The target is an endonuclease from Verrucomicrobiales.

Target sequence: MLTPTDIAEYGERHVEKWLIEHGYRCYHHKQLHGSKDLEARSDENNLLIHVSASLEPRHAPDLTQTDHDSVCARAMMLGFDPWMAQVQVDRHGDLFGEIEWKKLK

Starting nanobody, numbered sequentially along the chain: QVQLVESGGGLVQAGGSLRLSCTASGRTFGILAVAWFRQAPGKEREFLATVQLGTTYTYYMDSVKGRFTISRDKGKNTVYLQMDSLKPEDTAVYYCTALDIGEYYIMYWGQGTQVTVSS

The predicted pose of the binder on its target:
């Protein structure tokens, strides 16, 4: 049985794999109080990505206003583009459907 | 731990200038960048400008670009916000923040300094 921590870790691994396959180098940003952000760098652009994950069929949660503002502020200070990746996993931690990408403002 | 202290706020007439300072103390070796935010009564906190301490990167929001200048003094662990051509709508509490990219990617905040621009 997957714990909430397991679900988050699988979701992050899927997002990281997607980014690597699309030409990014990835670095993890640890956060107090929950979700980890990913830093993704390429020759074209640099991204700061908040990963939101859930066990299917539940939709991955949207960011709270506080988390949204935090990601956006850190992205501005880094000179990166802020994104959210929403991910569903199955009971085995495998990707369910496709990663949903949302650019944050 | 990192402590940030803002200073330089006050009352100024429209069209005037102020220079805010943000001095960092404590374990400052991991700080990548410093930014200024402001919050007017009844409004959300607004990002204004940032400077990275190890690069030439700076960034300004359009609302303050050309009027506000962020700069730093390496020797004093101090970051400045020079605010020129001030308008009543610039009235707010101004906060500095520091981004520590160490193990936990923590943002530190000062307590704020009041800026009041009279018409």
């Amino acid at each position: 049985m997957l714990t909430p921590t397991d679900i988050a870790e699988y979701g992050e691994r899927h997002v990281e794999k997607w980014l690597i396959e699309h030409g990014y180098r990835c670095y993890h940003h640890k956060q107090l109080h929950g979700s980890k952000d990913l830093e993704a760098r390429s020759d074209e652009n640099n991204l700061l990505i908040h990963v939101s994950a859930s066990l299917e069929p539940r939709h991955a949660p949207d960011l709270t206003q506080t988390d949204h503002d935090s990601v956006c502020a850190r992205a501005m200070m880094l000179g990166f583009d802020p994104w959210m990746a929403q991910v569903q996993v199955d009971r085995h931690g495998d990707l369910f459907g496709e990663i949903e990408w949302k650019k944050l403002k | 731990q990192v402590q940030l202290v803002e200073s330089g706020g006050g009352l100024v007439q429209a069209g005037g200038s102020l220079r805010l300072s943000c001095t960092a103390s404590g374990r400052t070796f991991g700080i990548l960048a410093v930014a200024w935010f402001r919050q007017a009564p009844g409004k959300e906190r607004e990002f204004l400008a940032t400077v990275q301490l190890g690069t030439t990167y700076t960034y300004y929001m359009d609302s303050v670009k050309g009027r506000f200048t962020i700069s730093r003094d390496k020797g004093k662990n101090t970051v400045y916000l020079q605010m020129d051509s001030l308008k009543p709508e610039d009235t707010a509490v101004y906060y500095c923040t520091a981004l520590d990219i160490g193990e936990y990617y923590i943002m530190y905040w000062g307590q704020g300094t009041q800026v009041t621009v009279s018409s």

Every structure and effect described here is computational: a prediction, not an assay, decided each outcome.

Round 1 made the edits L32H/L99P/I106Q, and the predicted hold on the target became far looser. The variant could not be placed reliably. In the starting design, Leu99 in CDR3 had rested against target Arg74, Met77 and Leu78, Ile106 had met target Leu32, and the binder's own Leu32 had grazed target Leu78. Losing three leucine or isoleucine side chains plausibly weakened the nonpolar packing, but no single edit could be blamed. The starting design remained the baseline.

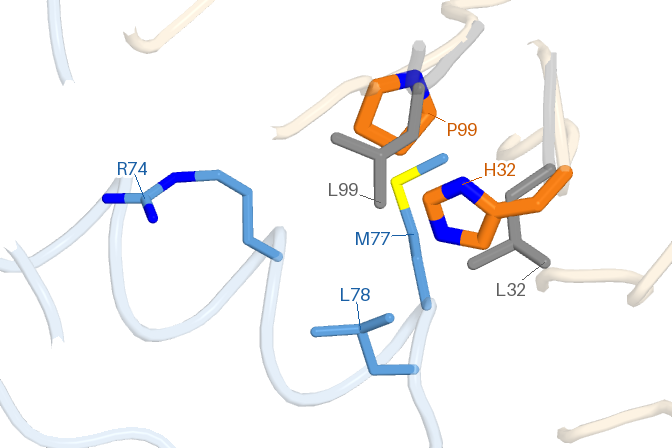
L99P and L32H, laid onto the earlier pose near target Arg74, Met77 and Leu78, with old side chains gray, new ones orange and target residues blue. Only one of the repeated predictions is pictured each time, with dashes for its possible hydrogen bonds; the discussion ignores those that don't recur across predictions.

In round 2, the T50V variant was severely impaired in predicted binding and was dropped. Thr50 in CDR2 had touched target Met77, whereas the valine variant found no dependable binding position. The two side chains are nearly the same size, so the hydroxyl may have mattered, although it had shown no hydrogen bond to the target.

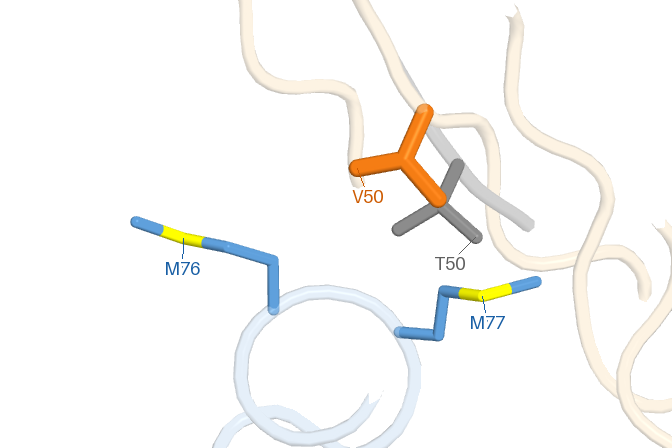
T50V beside target Met76 and Met77.

The A35M mutant of round 3 looked like a large step backward in the prediction and was set aside. Ala35 in CDR1 had lain against target Met77, and with methionine no convincing complex formed. The longer side chain probably took up space that Met77 needed.

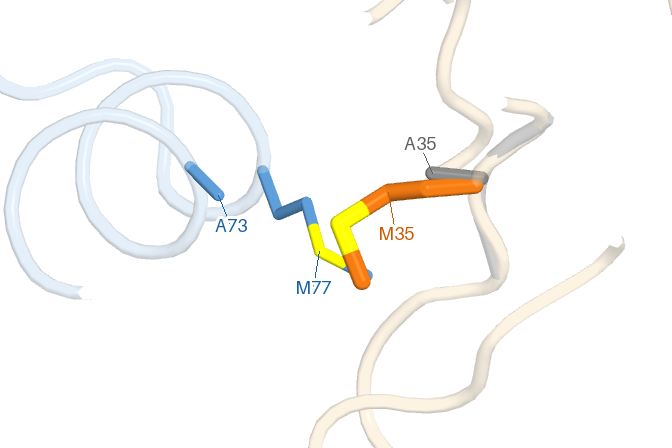
A35M, laid onto the earlier pose near target Ala73 and Met77.

Round 4 introduced M107V, and the modelled hold became tighter. Met107 in CDR3 had contacted target Arg74, while valine reached both Arg74 and Met77. In the framework, Arg45 gained a salt bridge to target Asp69, and Trp109 gained contact with Asp69 and a hydrogen bond to Ser70. Binder Tyr57 lost its hydrogen bond to the target Met76 backbone. The compact, still nonpolar valine may have let the framework settle closer to the helix. This variant became the baseline.

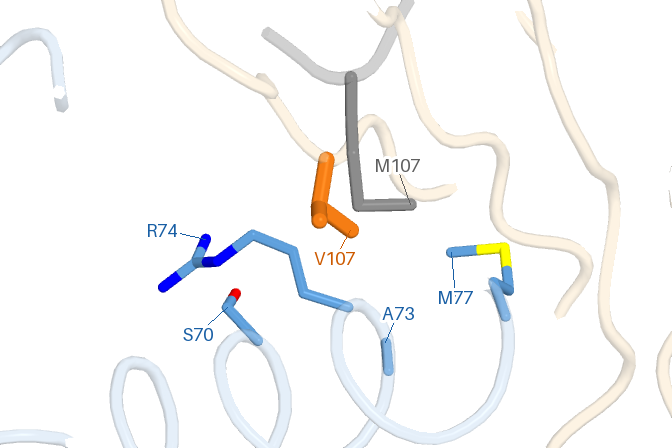
M107V with target Ser70, Ala73, Arg74 and Met77.

In round 5, T50W/E103D left predicted binding badly impaired and was rejected. No reliable arrangement emerged to replace the contact of Thr50 with target Met77 or the faint one of Glu103 with target Lys30. Tryptophan could have crowded Met77, but valine had failed here too, suggesting a need for threonine beyond its size. The effect of Asp103 could not be separated.

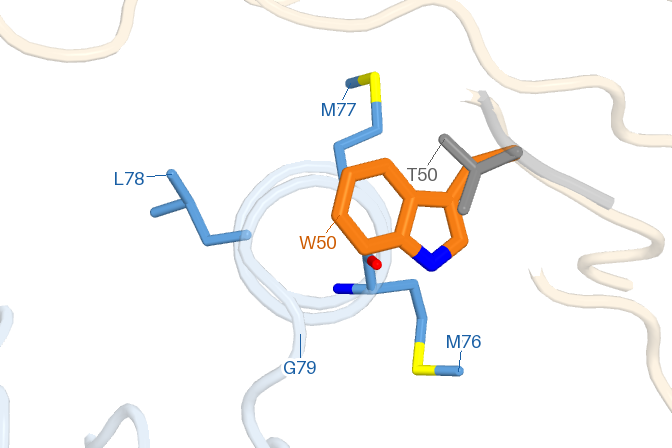
T50W, laid onto the earlier pose near target Met76, Met77, Leu78 and Gly79.

The V34F/Y104F/Y105D mutant of round 6 looked about even with the baseline in the prediction and was not adopted. Position 34 stayed marginal to target Met77. Phe104 kept the tyrosine's contacts with target Lys30 and Gln31 but lost Leu32. Where Tyr105 had leaned on target His29, aspartate hydrogen-bonded to it, paired backbones with Lys30 and formed a salt bridge with Arg74. Binder Tyr57 also regained its hydrogen bond. These polar gains may have been offset by lost packing or the cost of stripping water from a charge.

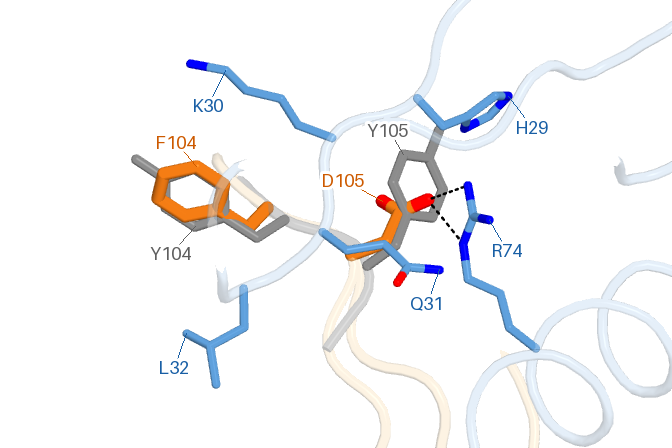
Y105D and Y104F with target His29, Lys30, Gln31, Leu32 and Arg74.

Round 7 changed CDR1 with F29S/I31V/L32F, and the predicted hold was tighter. Binder positions 29 and 31 had no lasting target contact before or after, but Phe32 sat against target Leu78, which leucine had only brushed. Binder Tyr105 gained a backbone hydrogen bond with target Lys30, and Val107 exchanged target Met77 for Ala73. The ring's fuller coverage of Leu78 was a plausible cause, though it was not tested alone. All three edits entered the baseline.

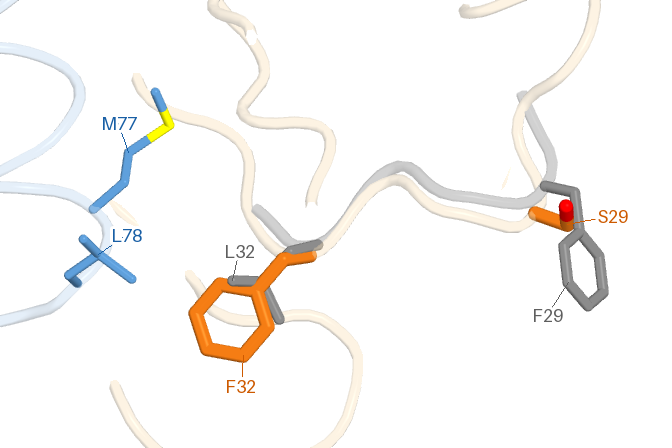
L32F and F29S, with target Met77 and Leu78.

In round 8, the F32L/V34Y variant was greatly impaired in modelled binding and was discarded. It removed the ring from target Leu78, put a bulky residue where Val34 had skimmed Met77, and yielded no trustworthy complex. Earlier designs had accommodated leucine at 32, even alongside phenylalanine at 34, so neither the reversion nor bulk alone readily explained the size of the loss.

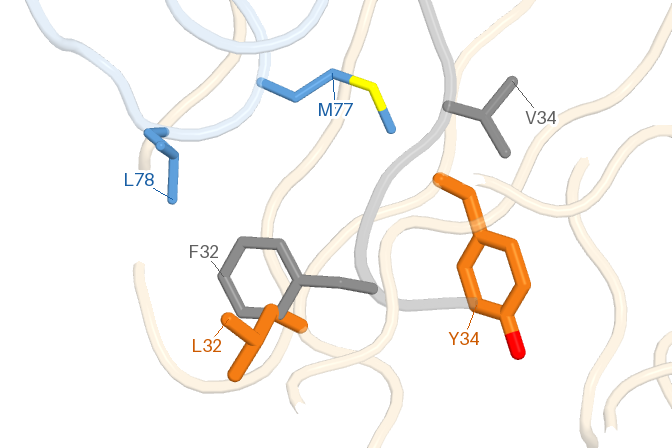
F32L and V34Y near target Met77 and Leu78.

The V107S mutant of round 9 was a major predicted setback and was not kept. Val107 had contacted target Ala73 and Arg74, whereas serine held on to neither, and the binder shifted. Binder Gln52 and Tyr57 gained hydrogen bonds to the target backbone, but Thr97 lost target Met77, Tyr104 lost Gln31, and Glu103 lost a salt bridge to Lys30. Taken with round 4, this suggested that position 107 needed a compact side chain with enough nonpolar surface to seat against the helix.

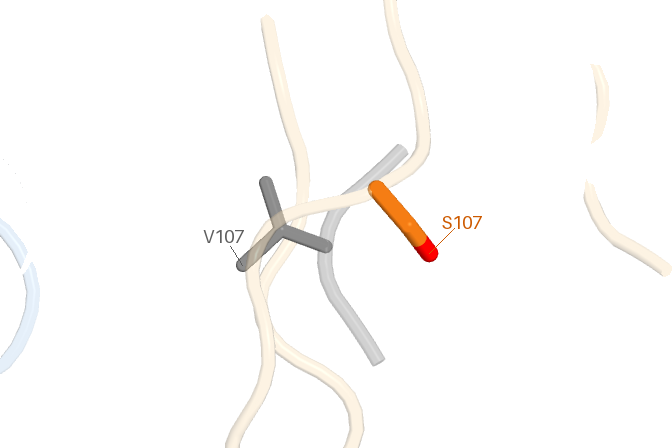
V107S, with the old binder laid onto the new pose and no target residue close enough to be drawn.

Round 10 combined Y57T/Y104E/Y105F, and the computed hold was far looser, so the baseline stood. Tyr57 had covered target Gly79, Tyr104 had spanned the Lys30, Gln31 and Leu32 loop, and Tyr105 had met His29, Leu78 and the Lys30 backbone. The variant could not be positioned with confidence. Losing two rings and a hydroxyl may have weakened several contacts at once.

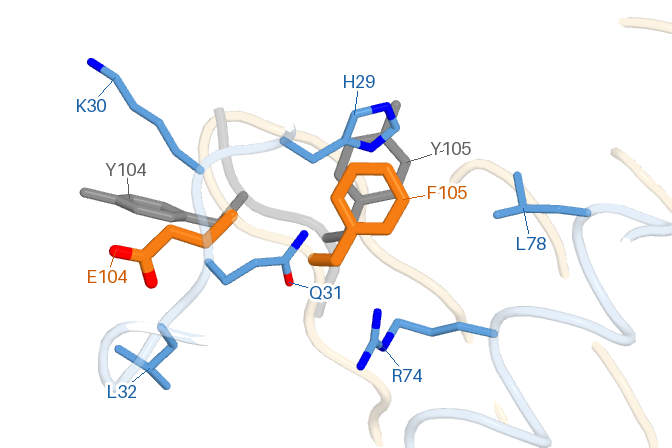
Y105F and Y104E with target His29, Lys30, Gln31, Leu32, Arg74 and Leu78.

In round 11, V34I impaired predicted binding and was dropped. Isoleucine, like valine, scarcely reached target Met77. Binder Gln52 and Tyr57 gained hydrogen bonds to the target backbone, while Thr97, Val107 and Trp109 lost contact with target Met77, Ala73 and Asp69, respectively. The effect was probably indirect, and as in round 9, the added hydrogen bonds did not appear to repay the lost packing.

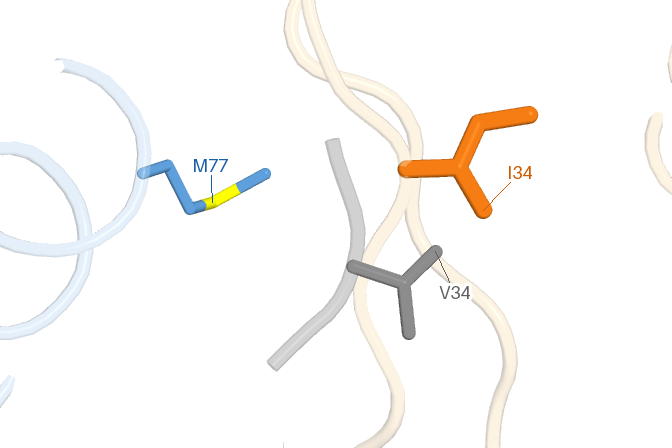
V34I beside target Met77.

The F32L/V34G/Y105N mutant of round 12 looked like a step backward in the prediction and was set aside. Binder residue 32 let go of target Leu78, and Gly34 remained marginal to Met77. Asn105 had a backbone hydrogen bond with target Arg74 in place of the tyrosine's contacts with His29, Lys30 and Leu78. Binder Val107 gained Met77 as Thr97 lost it. Removing both rings from Leu78 may have contributed to the decline.

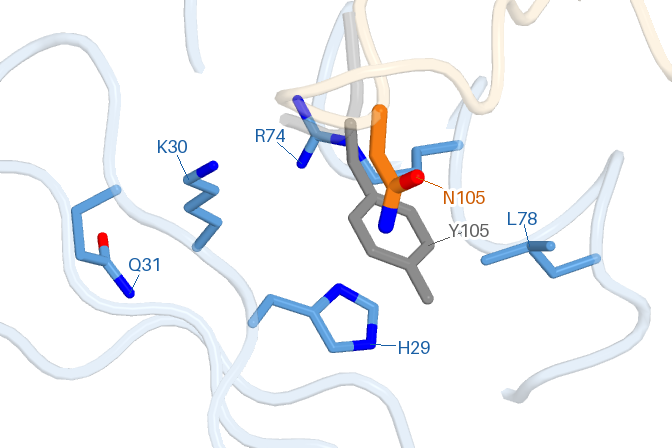
Y105N with target His29, Lys30, Gln31, Arg74 and Leu78.

Round 13 altered CDR3 with I101T/E103Q, and the predicted hold became tighter. Thr101 gave up the isoleucine's slight contact with target Leu78, Gln103 only grazed target Lys30 where glutamate had formed a salt bridge, and binder Val107 lost target Ala73. The contacts did not explain the gain, though they suggested that the salt bridge was dispensable. Both edits were carried into the baseline.

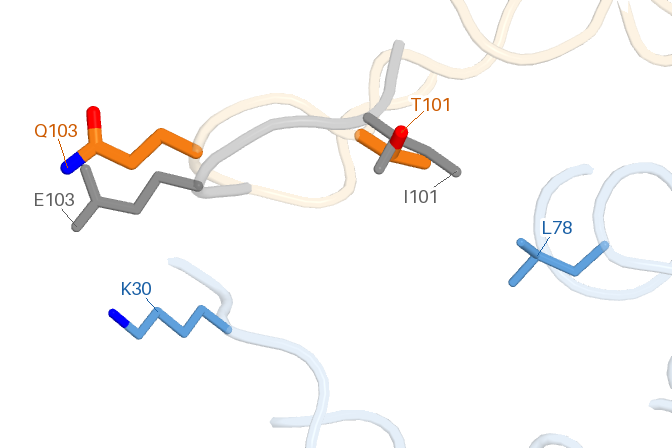
E103Q and I101T near target Lys30 and Leu78.

In round 14, G30N/T55S left predicted binding essentially unchanged and was not adopted. Neither position, one in CDR1 and one in CDR2, touched the target consistently before or after, which probably accounted for the tolerance.

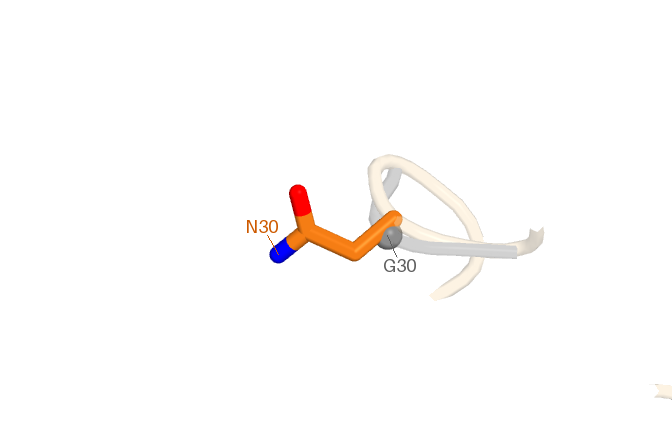
G30N, with no target residue close enough to be drawn.

The Y59F/Y105P mutant of round 15 fell far behind in the prediction and was rejected, having no well-defined binding position. Tyr59 had rested on target Met76. Tyr105 had contacted target His29, Arg74 and Leu78, with backbone hydrogen bonds to Lys30 and Arg74. Proline lacks both the aromatic ring and an amide hydrogen, and it restricts the backbone, making it the likelier cause.

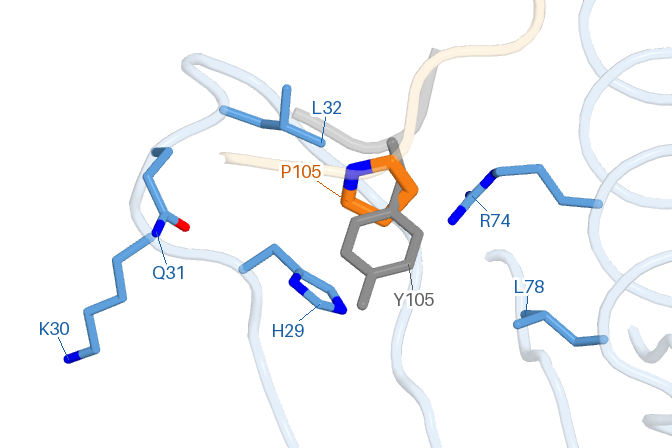
Y105P with target His29, Lys30, Gln31, Leu32, Arg74 and Leu78.

Round 16 made the edits Y57N/Y104Q, and the modelled hold was much looser, leaving the baseline in place. Asn57 lost the tyrosine's contact with target Gly79. Gln104 kept target Lys30 and Gln31 but not Leu32, and binder Tyr105 lost its backbone bond to Lys30. Phe104 had also missed Leu32 in round 6 without a net penalty, so the loss of the rings or of that backbone bond seemed more relevant.

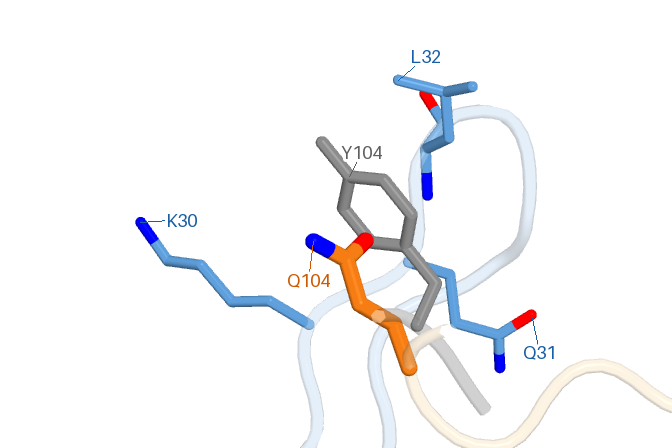
Y104Q with target Lys30, Gln31 and Leu32.

In round 17, the Y59A variant was about unchanged in predicted binding and was not carried forward. Alanine no longer reached target Met76, so the tyrosine's contact apparently contributed little. This strengthened the suspicion that proline had caused the loss in round 15.

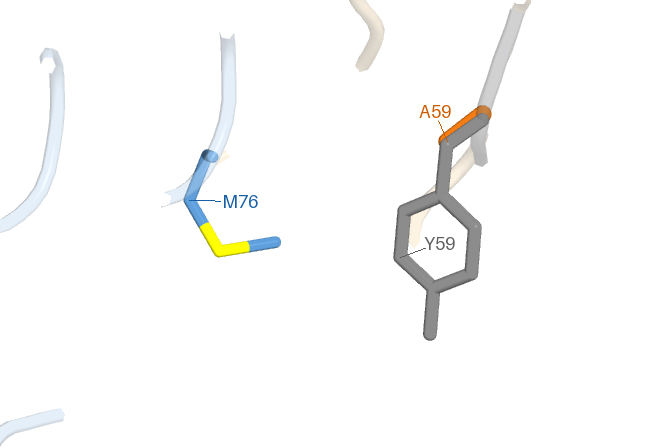
Y59A near target Met76.

The L99V/Y104W mutant of round 18 looked like a large step backward in the prediction and was discarded. It gave no credible complex. Valine may have been too short to bridge target Arg74, Met77 and Leu78 as Leu99 had, or tryptophan may have fitted poorly where Tyr104 had lain along target Lys30, Gln31 and Leu32.

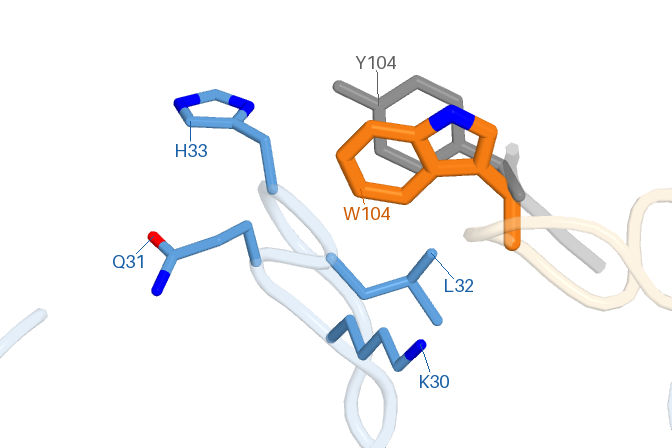
Y104W with target Lys30, Gln31, Leu32 and His33.

The best design overall was that of round 13, carrying F29S/I31V/L32F/I101T/E103Q/M107V. It was predicted to bind far better than the starting nanobody, with moderate confidence in its interface.

Final sequence: QVQLVESGGGLVQAGGSLRLSCTASGRTSGVFAVAWFRQAPGKEREFLATVQLGTTYTYYMDSVKGRFTISRDKGKNTVYLQMDSLKPEDTAVYYCTALDTGQYYIVYWGQGTQVTVSS

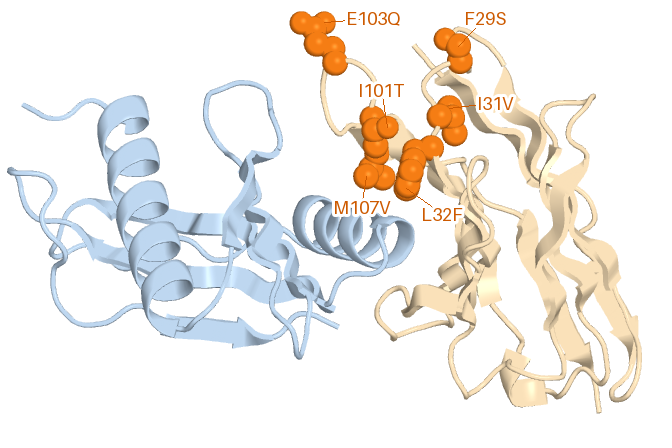
The whole final complex, with the target pale blue, the binder pale orange and the side chains that differ from the start as orange spheres.

The predictions favored a close, largely nonpolar fit around the target's helical Arg74, Met77 and Leu78. On the binder, this meant a small Ala35 and a retained Thr50 beside Met77, and a compact, hydrophobic Val107 against the helix, supported by framework Arg45 and Trp109 at target Asp69 and Ser70. Evidence from combined edits also favored Phe32 on Leu78, leucine at 99, tyrosine at 57 over Gly79, a tyrosine or phenylalanine at 104 along the Lys30 loop, and a residue at 105 able to pair with that loop's backbone. Binder Tyr59 and the charge at 103 appeared dispensable. The predictions argued against bulk at 35, serine at 107, replacing Thr50 or Val34, proline at 99 or 105, and trading packing for extra hydrogen bonds.